# Design review: a minibinder for a DUF190 protein

The target is a DUF190 domain-containing protein from Alphaproteobacteria.

Target sequence: MQIPGQAVLLRIYTDENALSGAESLISVIVKRARAARLAGATVLRGRMGFGESARLHEVRPFDLSDNLPVVVEIVDEEFRLRSFLATLADLTDIGLVTFEKVEVLRYGGHRAEPRT

Starting binder sequence: SRVIVYVDDPDATEADLVAIFRDVVRMLRADGETNTTISVRVMDGDFATGVLEGDIDGPPRLLDFEPVNS

The predicted pose of the binder on its target:
């Protein structure tokens, strides 16, 4: 599991409740990313007001929320991400897709008080 | 521009991530970087389990996310 120091961030915007057949669109995207052995995948819920984020968690989990915007973020080499996007061509309900060049740093050679 | 920092310590606390964020800000400022967003991500294998993000000039915030664990 190796991510280069210079990489690309792929963002795939969709809705939490979007479907591909009987399965959630997010689940399909994530399963395909895992099968392609992509690294650095994260699913982020759409949050619009930064000043409200902590209060939303404290007030109530949104088990009644119907269709929140969601972003799937994947970090890998551009070639791998473009090949991966081609494998998603059958998914018609994907919203906005963006690439952004990013620099990657690694903090993890030493876990807190490492192996001893 | 955007810098992504991977932390391979699933036991890292929010305070640990803030400290890492600040270390990265210091490094970027020493290199003369401006207008940069830093995203600190706690990793469990290939997938993030926590995300702290902020601009080089602002405070970091813990992002709301859905972990990928299946």
């Amino acid at each position: 599991m190796q991510i280069p120091g210079q990489a690309v961030l792929l963002r795939i915007y969709t809705d939490e409740n979007a479907l591909s057949g009987a399965e959630s669109l997010i689940s399909v995207i994530v399963k395909r990313a895992r099968a392609a052995r992509l690294a650095g995948a994260t699913v982020l819920r759409g949050r619009m007001g930064f000043g409200e984020s902590a209060r939303l968690h404290e007030v109530r989990p949104f088990d009644l929320s119907d269709n929140l915007p969601v972003v799937v973020e994947i970090v890998d080499e551009e070639f791998r991400l473009r090949s991966f996007l081609a494998t998603l061509a059958d998914l018609t309900d994907i919203g906005l897709v963006t690439f952004e060049k990013v620099e990657v740093l690694r903090y993890g050679g030493h876990r807190a008080e490492p192996r001893t | 521009s955007r810098v992504i920092v991977y932390v391979d310590d699933p036991d890292a606390t929010e305070a640990d991530l803030v400290a890492i964020f600040r270390d990265v800000v210091r490094m970027l400022r020493a290199d003369g970087e401006t207008n940069t967003t830093i995203s600190v991500r706690v990793m469990d294998g290939d997938f993030a389990t926590g995300v702290l993000e902020g601009d080089i000039d602002g405070p970091p915030r813990l992002l709301d996310f859905e972990p990928v664990n299946s």

All structures and binding changes here are computed predictions, unconfirmed by measurement.

## Trial 1: F47L/E66V

The predicted affinity class for F47L/E66V is improved, and this design becomes the parent. In the binder's fourth strand, E66 lies near target E16, a like charge. Valine removes that pairing, keeps the backbone hydrogen bond and packing with target V43, and adds contact with target R45. In the third strand, L47 still touches target A41 but gives up the ring's contact with target R34. Binder V51 and L63 also settle against target L44. Relief of charge repulsion plausibly helps, but this trial cannot separate the two edits.

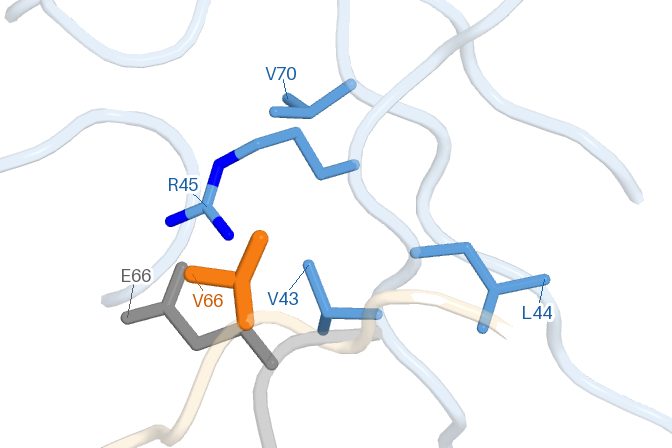
E66V, with the old side chain in gray, the new one in orange and target V43, L44, R45 and V70 in blue. The close-ups each come from a single predicted structure, whose polar contacts are dashed; the discussion ignores those that don't recur across predictions.

## Trial 2: I4N/A48T

After I4N/A48T, the modelled affinity is lower, so the parent stays. In the binder's first strand, N4 keeps the backbone bonds to target E103 and L105 but loses isoleucine's hydrophobic contact with target V102. In the third strand, T48 gains a hydrogen bond to target T42, while binder positions 46 and 48 both lose their backbone bonds to target A41. Either edit could be responsible.

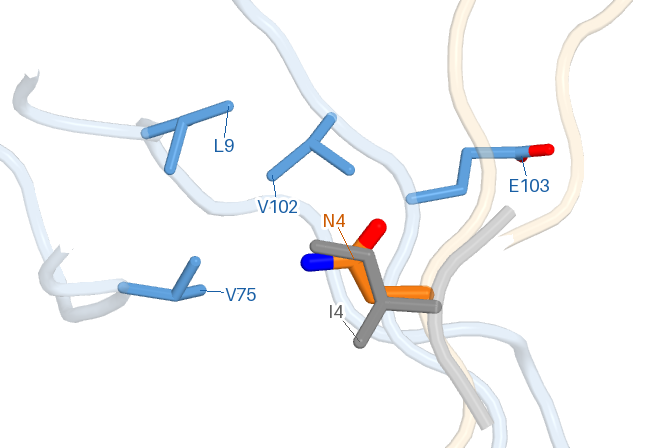
I4N beside target L9, V75, V102 and E103.

## Trial 3: R2V/V7L

For R2V/V7L, the computed call is no difference, and neither first-strand edit is kept. Binder V2 still rests on target E100 and V102, but loses both the salt bridge to E100 and the like-charge pairing with target R11, effects that may cancel. Binder L7 fits more closely against target Y107, with no net benefit for the pair.

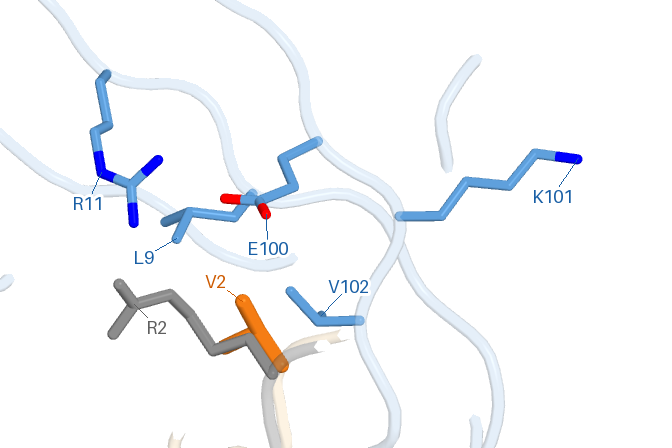
R2V near target L9, R11, E100 and V102.

## Trial 4: D23N/D46S

Think of D23N/D46S as a predicted downgrade to binding; the parent retains both aspartates. In the binder's helix, N23 loses the hydrogen bond to target Y107. Loop residue S46 keeps the backbone bond to target A41 but replaces a salt bridge to target R34 with a hydrogen bond. Carboxylates probably suit these donors better than neutral groups do, though each edit's share is unknown.

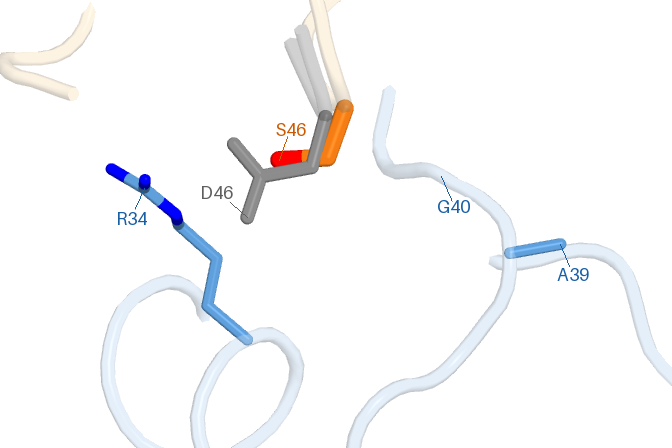
D46S beside target R34, A39 and G40.

## Trial 5: A48I

With A48I, predicted affinity is compromised, and the edit is dropped. Binder A48 sits against target T42 and makes a backbone bond to target A41. Isoleucine only grazes target G40 and T42, and that bond disappears, along with the one from binder D46. Threonine loses the same bonds in trial 2, suggesting that a larger, beta-branched side chain holds the backbones apart.

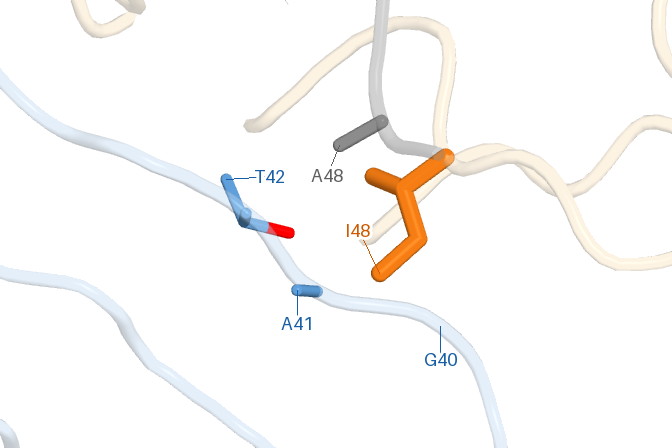
A48I beside target G40, A41 and T42.

## Trial 6: R2W/V66M

After R2W/V66M, the expected affinity is about the same, and the parent stands. Binder W2 lies against target R11 and exchanges the salt bridge to target E100 for a hydrogen bond. The longer M66 keeps valine's contacts and also reaches target E16, I26 and V70. The added contacts bring no evident gain, perhaps because ordering a flexible methionine has a cost.

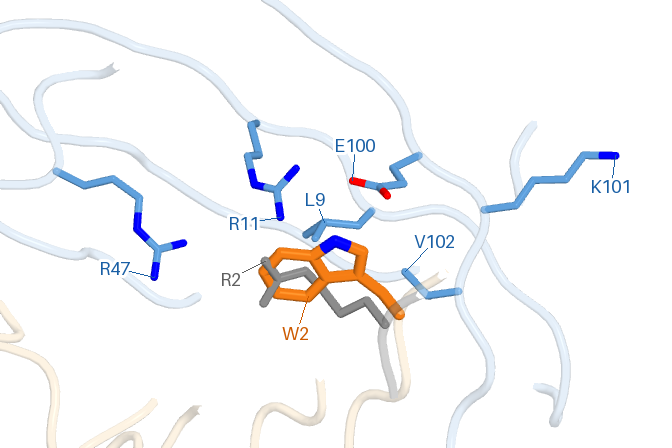
R2W among target R11, R47, E100 and V102.

## Trial 7: F65Y

The predicted call on F65Y is no difference, so it is not carried forward. In the binder's fourth strand, either ring only skims target V43, L44 and R45. The added hydroxyl finds no target partner, which fits the outcome.

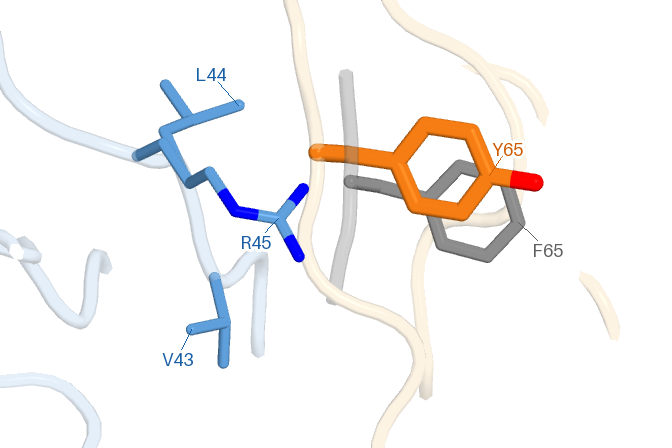
F65Y alongside target V43, L44 and R45.

## Trial 8: F65Q

Think of F65Q as neutral for modelled binding; the parent is unchanged. Binder Q65 gains a hydrogen bond involving the backbone with target R45. Elsewhere, the bonds from binder R41 to target T42 and from binder D46 to target A41 are lost, so gains and losses may balance.

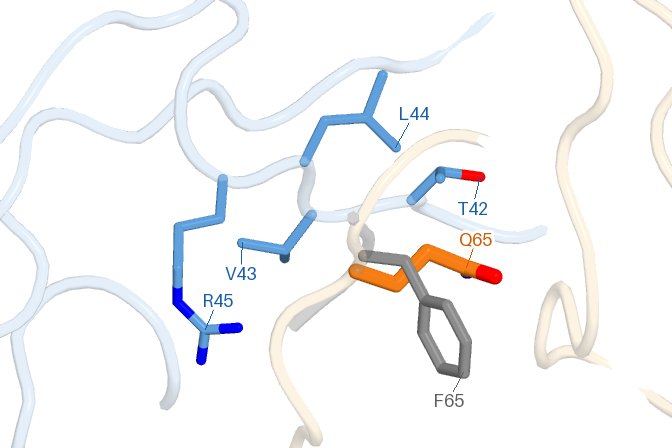
F65Q alongside target T42, V43, L44 and R45.

## Trial 9: R2K

The computed affinity class for R2K is unaltered, and arginine stays. Lysine adds contact with target L9 and loses the salt bridge to target E100, while its charge remains near target R11. Together with trials 3 and 6, this suggests that the bridge is dispensable.

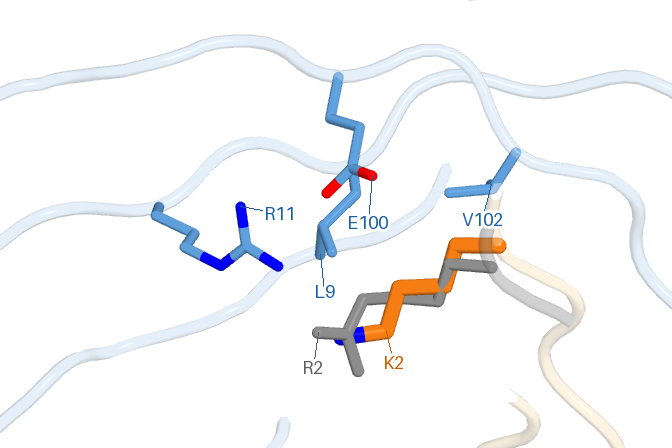
R2K near target L9, R11, E100 and V102.

## Trial 10: R41A/F65L

After R41A/F65L, the predicted affinity is higher, making this the new parent. Binder L65 nestles against target L44, which the parent's phenylalanine only brushes. In the second strand, A41 has no lasting target contact, giving up arginine's hydrogen bond to target T42 and salt bridge to target E73. Binder V51 also leaves target L44. Leucine may fit better, or the long arginine may cost more to hold in place than its bonds return; neither edit is tested alone.

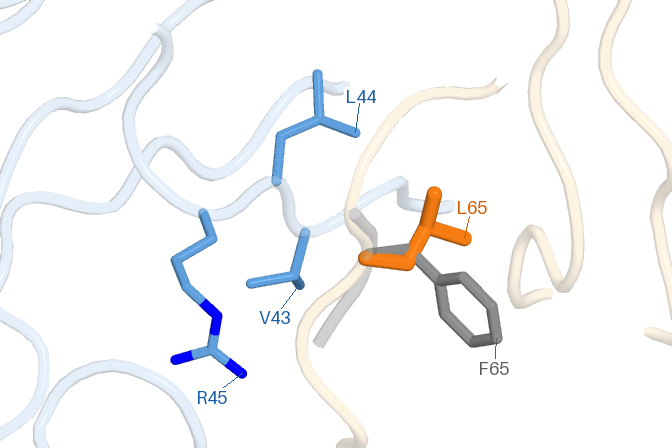
F65L alongside target V43, L44 and R45.

## Trial 11: A41T

For A41T, the computed call is better, and the edit joins the parent. Binder T41 makes only glancing contact with target T42, where alanine makes no steady contact, so the contacts do not explain the gain. One possibility is that threonine's preference for beta structure steadies the binder's second strand.

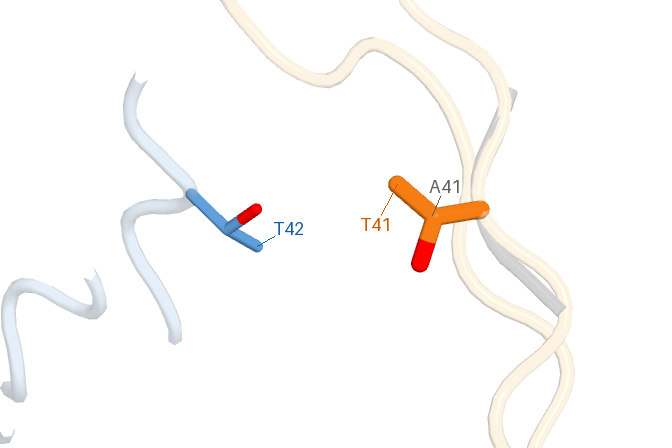
A41T near target T42.

## Trial 12: M43A

Think of M43A as a neutral edit for predicted binding; methionine is retained. Shortening this second-strand side chain removes its contact with target G40, which apparently contributes little.

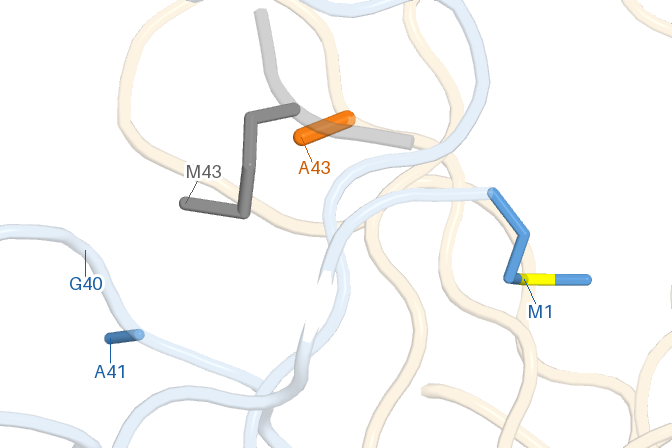
M43A near target M1, G40 and A41.

## Trial 13: L47F

Modelled affinity is compromised by L47F, so leucine stays. Restoring the starting phenylalanine presses a ring against target V30, R34 and A41, all of which leucine touches only lightly. Contacts alone do not explain the loss, though the ring may crowd this spot beside the target helix. The single edit supports leucine here, at least in the current parent.

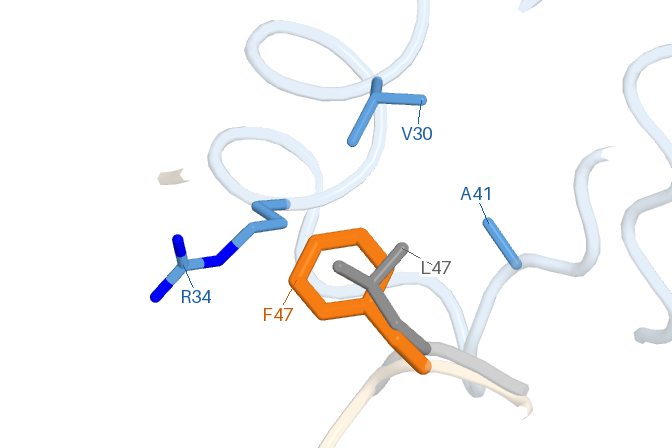
L47F beside target V30, R34 and A41.

## Trial 14: D64E

After D64E, the computed affinity is about the same, and the parent keeps aspartate. Either acid in the binder's fourth strand makes a backbone bond, packing contact and salt bridge with target R45. Flexible side chains presumably absorb the extra length.

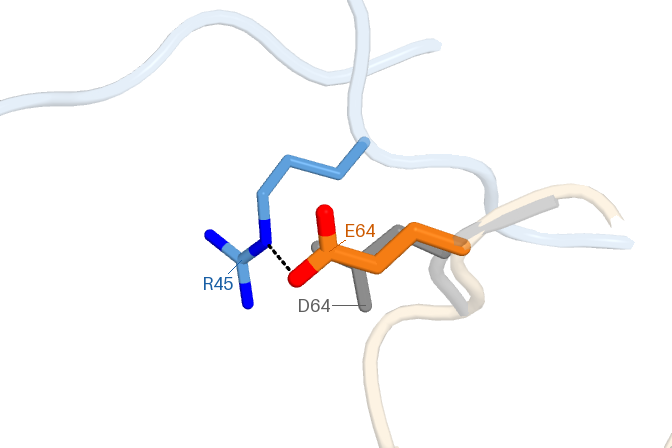
D64E beside target R45.

## Trial 15: D64W/V66W

Think of D64W/V66W as a large predicted downgrade to binding; both edits are discarded. In the parent, these positions pair with the backbone of target R45 and V43. The variant cannot be placed reliably, so its contacts are unknown. Two bulky indoles may disrupt strand pairing, and D64W removes the charge that complements target R45, but neither explanation is isolated.

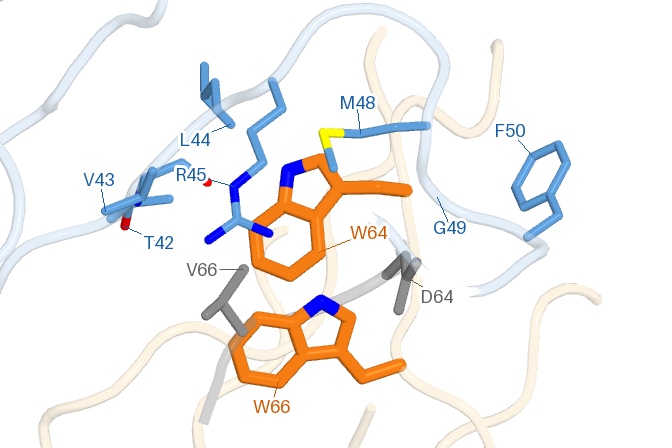
D64W/V66W with target T42, V43, L44, R45, M48 and F50.

## Trial 16: Y6F

The expected affinity class for Y6F is unaltered, and tyrosine stays. In the binder's first strand, F6 preserves the backbone bonds to target L105 and Y107 and the contact with target V104, while trading target I3 for V75. The hydroxyl appears unnecessary.

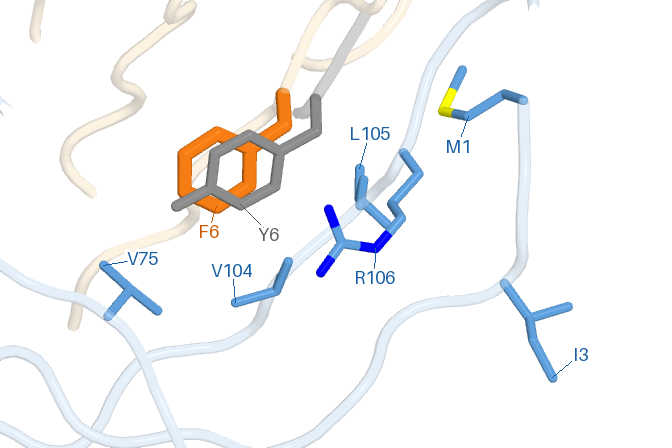
Y6F among target I3, V75, V104 and L105.

## The final design and what the target wants

The best design is the one from trial 11. It carries R41T/F47L/F65L/E66V and is predicted to bind far better than the start.

Final binder sequence: SRVIVYVDDPDATEADLVAIFRDVVRMLRADGETNTTISVTVMDGDLATGVLEGDIDGPPRLLDLVPVNS

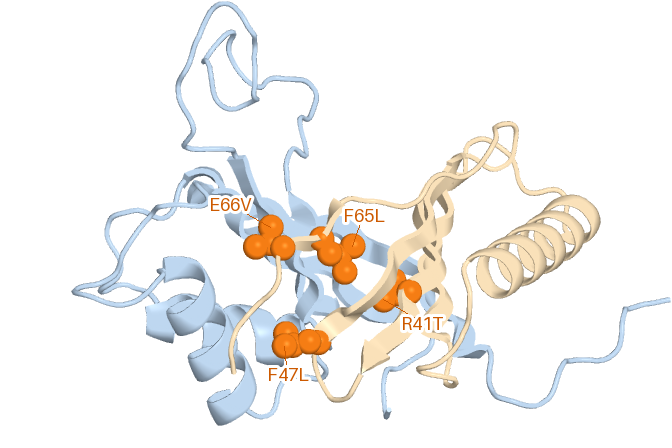
The final complex, with the target in pale blue, the binder in pale orange and side chains that differ from the start as orange spheres.

The predictions favor a binder that pairs its backbone with two stretches of the target. Binder positions 2, 4, 6 and 8 run along target E103 to Y107, while positions 46, 48, 64 and 66 bond to target A41, V43 and R45.

Along the first stretch, they favor a hydrophobic residue at binder position 4, on the evidence of a paired edit, and accept tyrosine or phenylalanine at 6 and varied side chains at 2. Along the second, they favor alanine at binder position 48, leucine over phenylalanine at 47 and threonine over alanine at 41, with either acid at 64. Paired edits also support aliphatic residues at 65 and 66, and aspartates at 23 and 46 facing target Y107 and R34.

The predictions argue against branched bulk at binder position 48, tryptophans at both 64 and 66, and probably an acid at 66 near target E16. They favor side chains that leave the backbone pairing intact over those that simply add contact.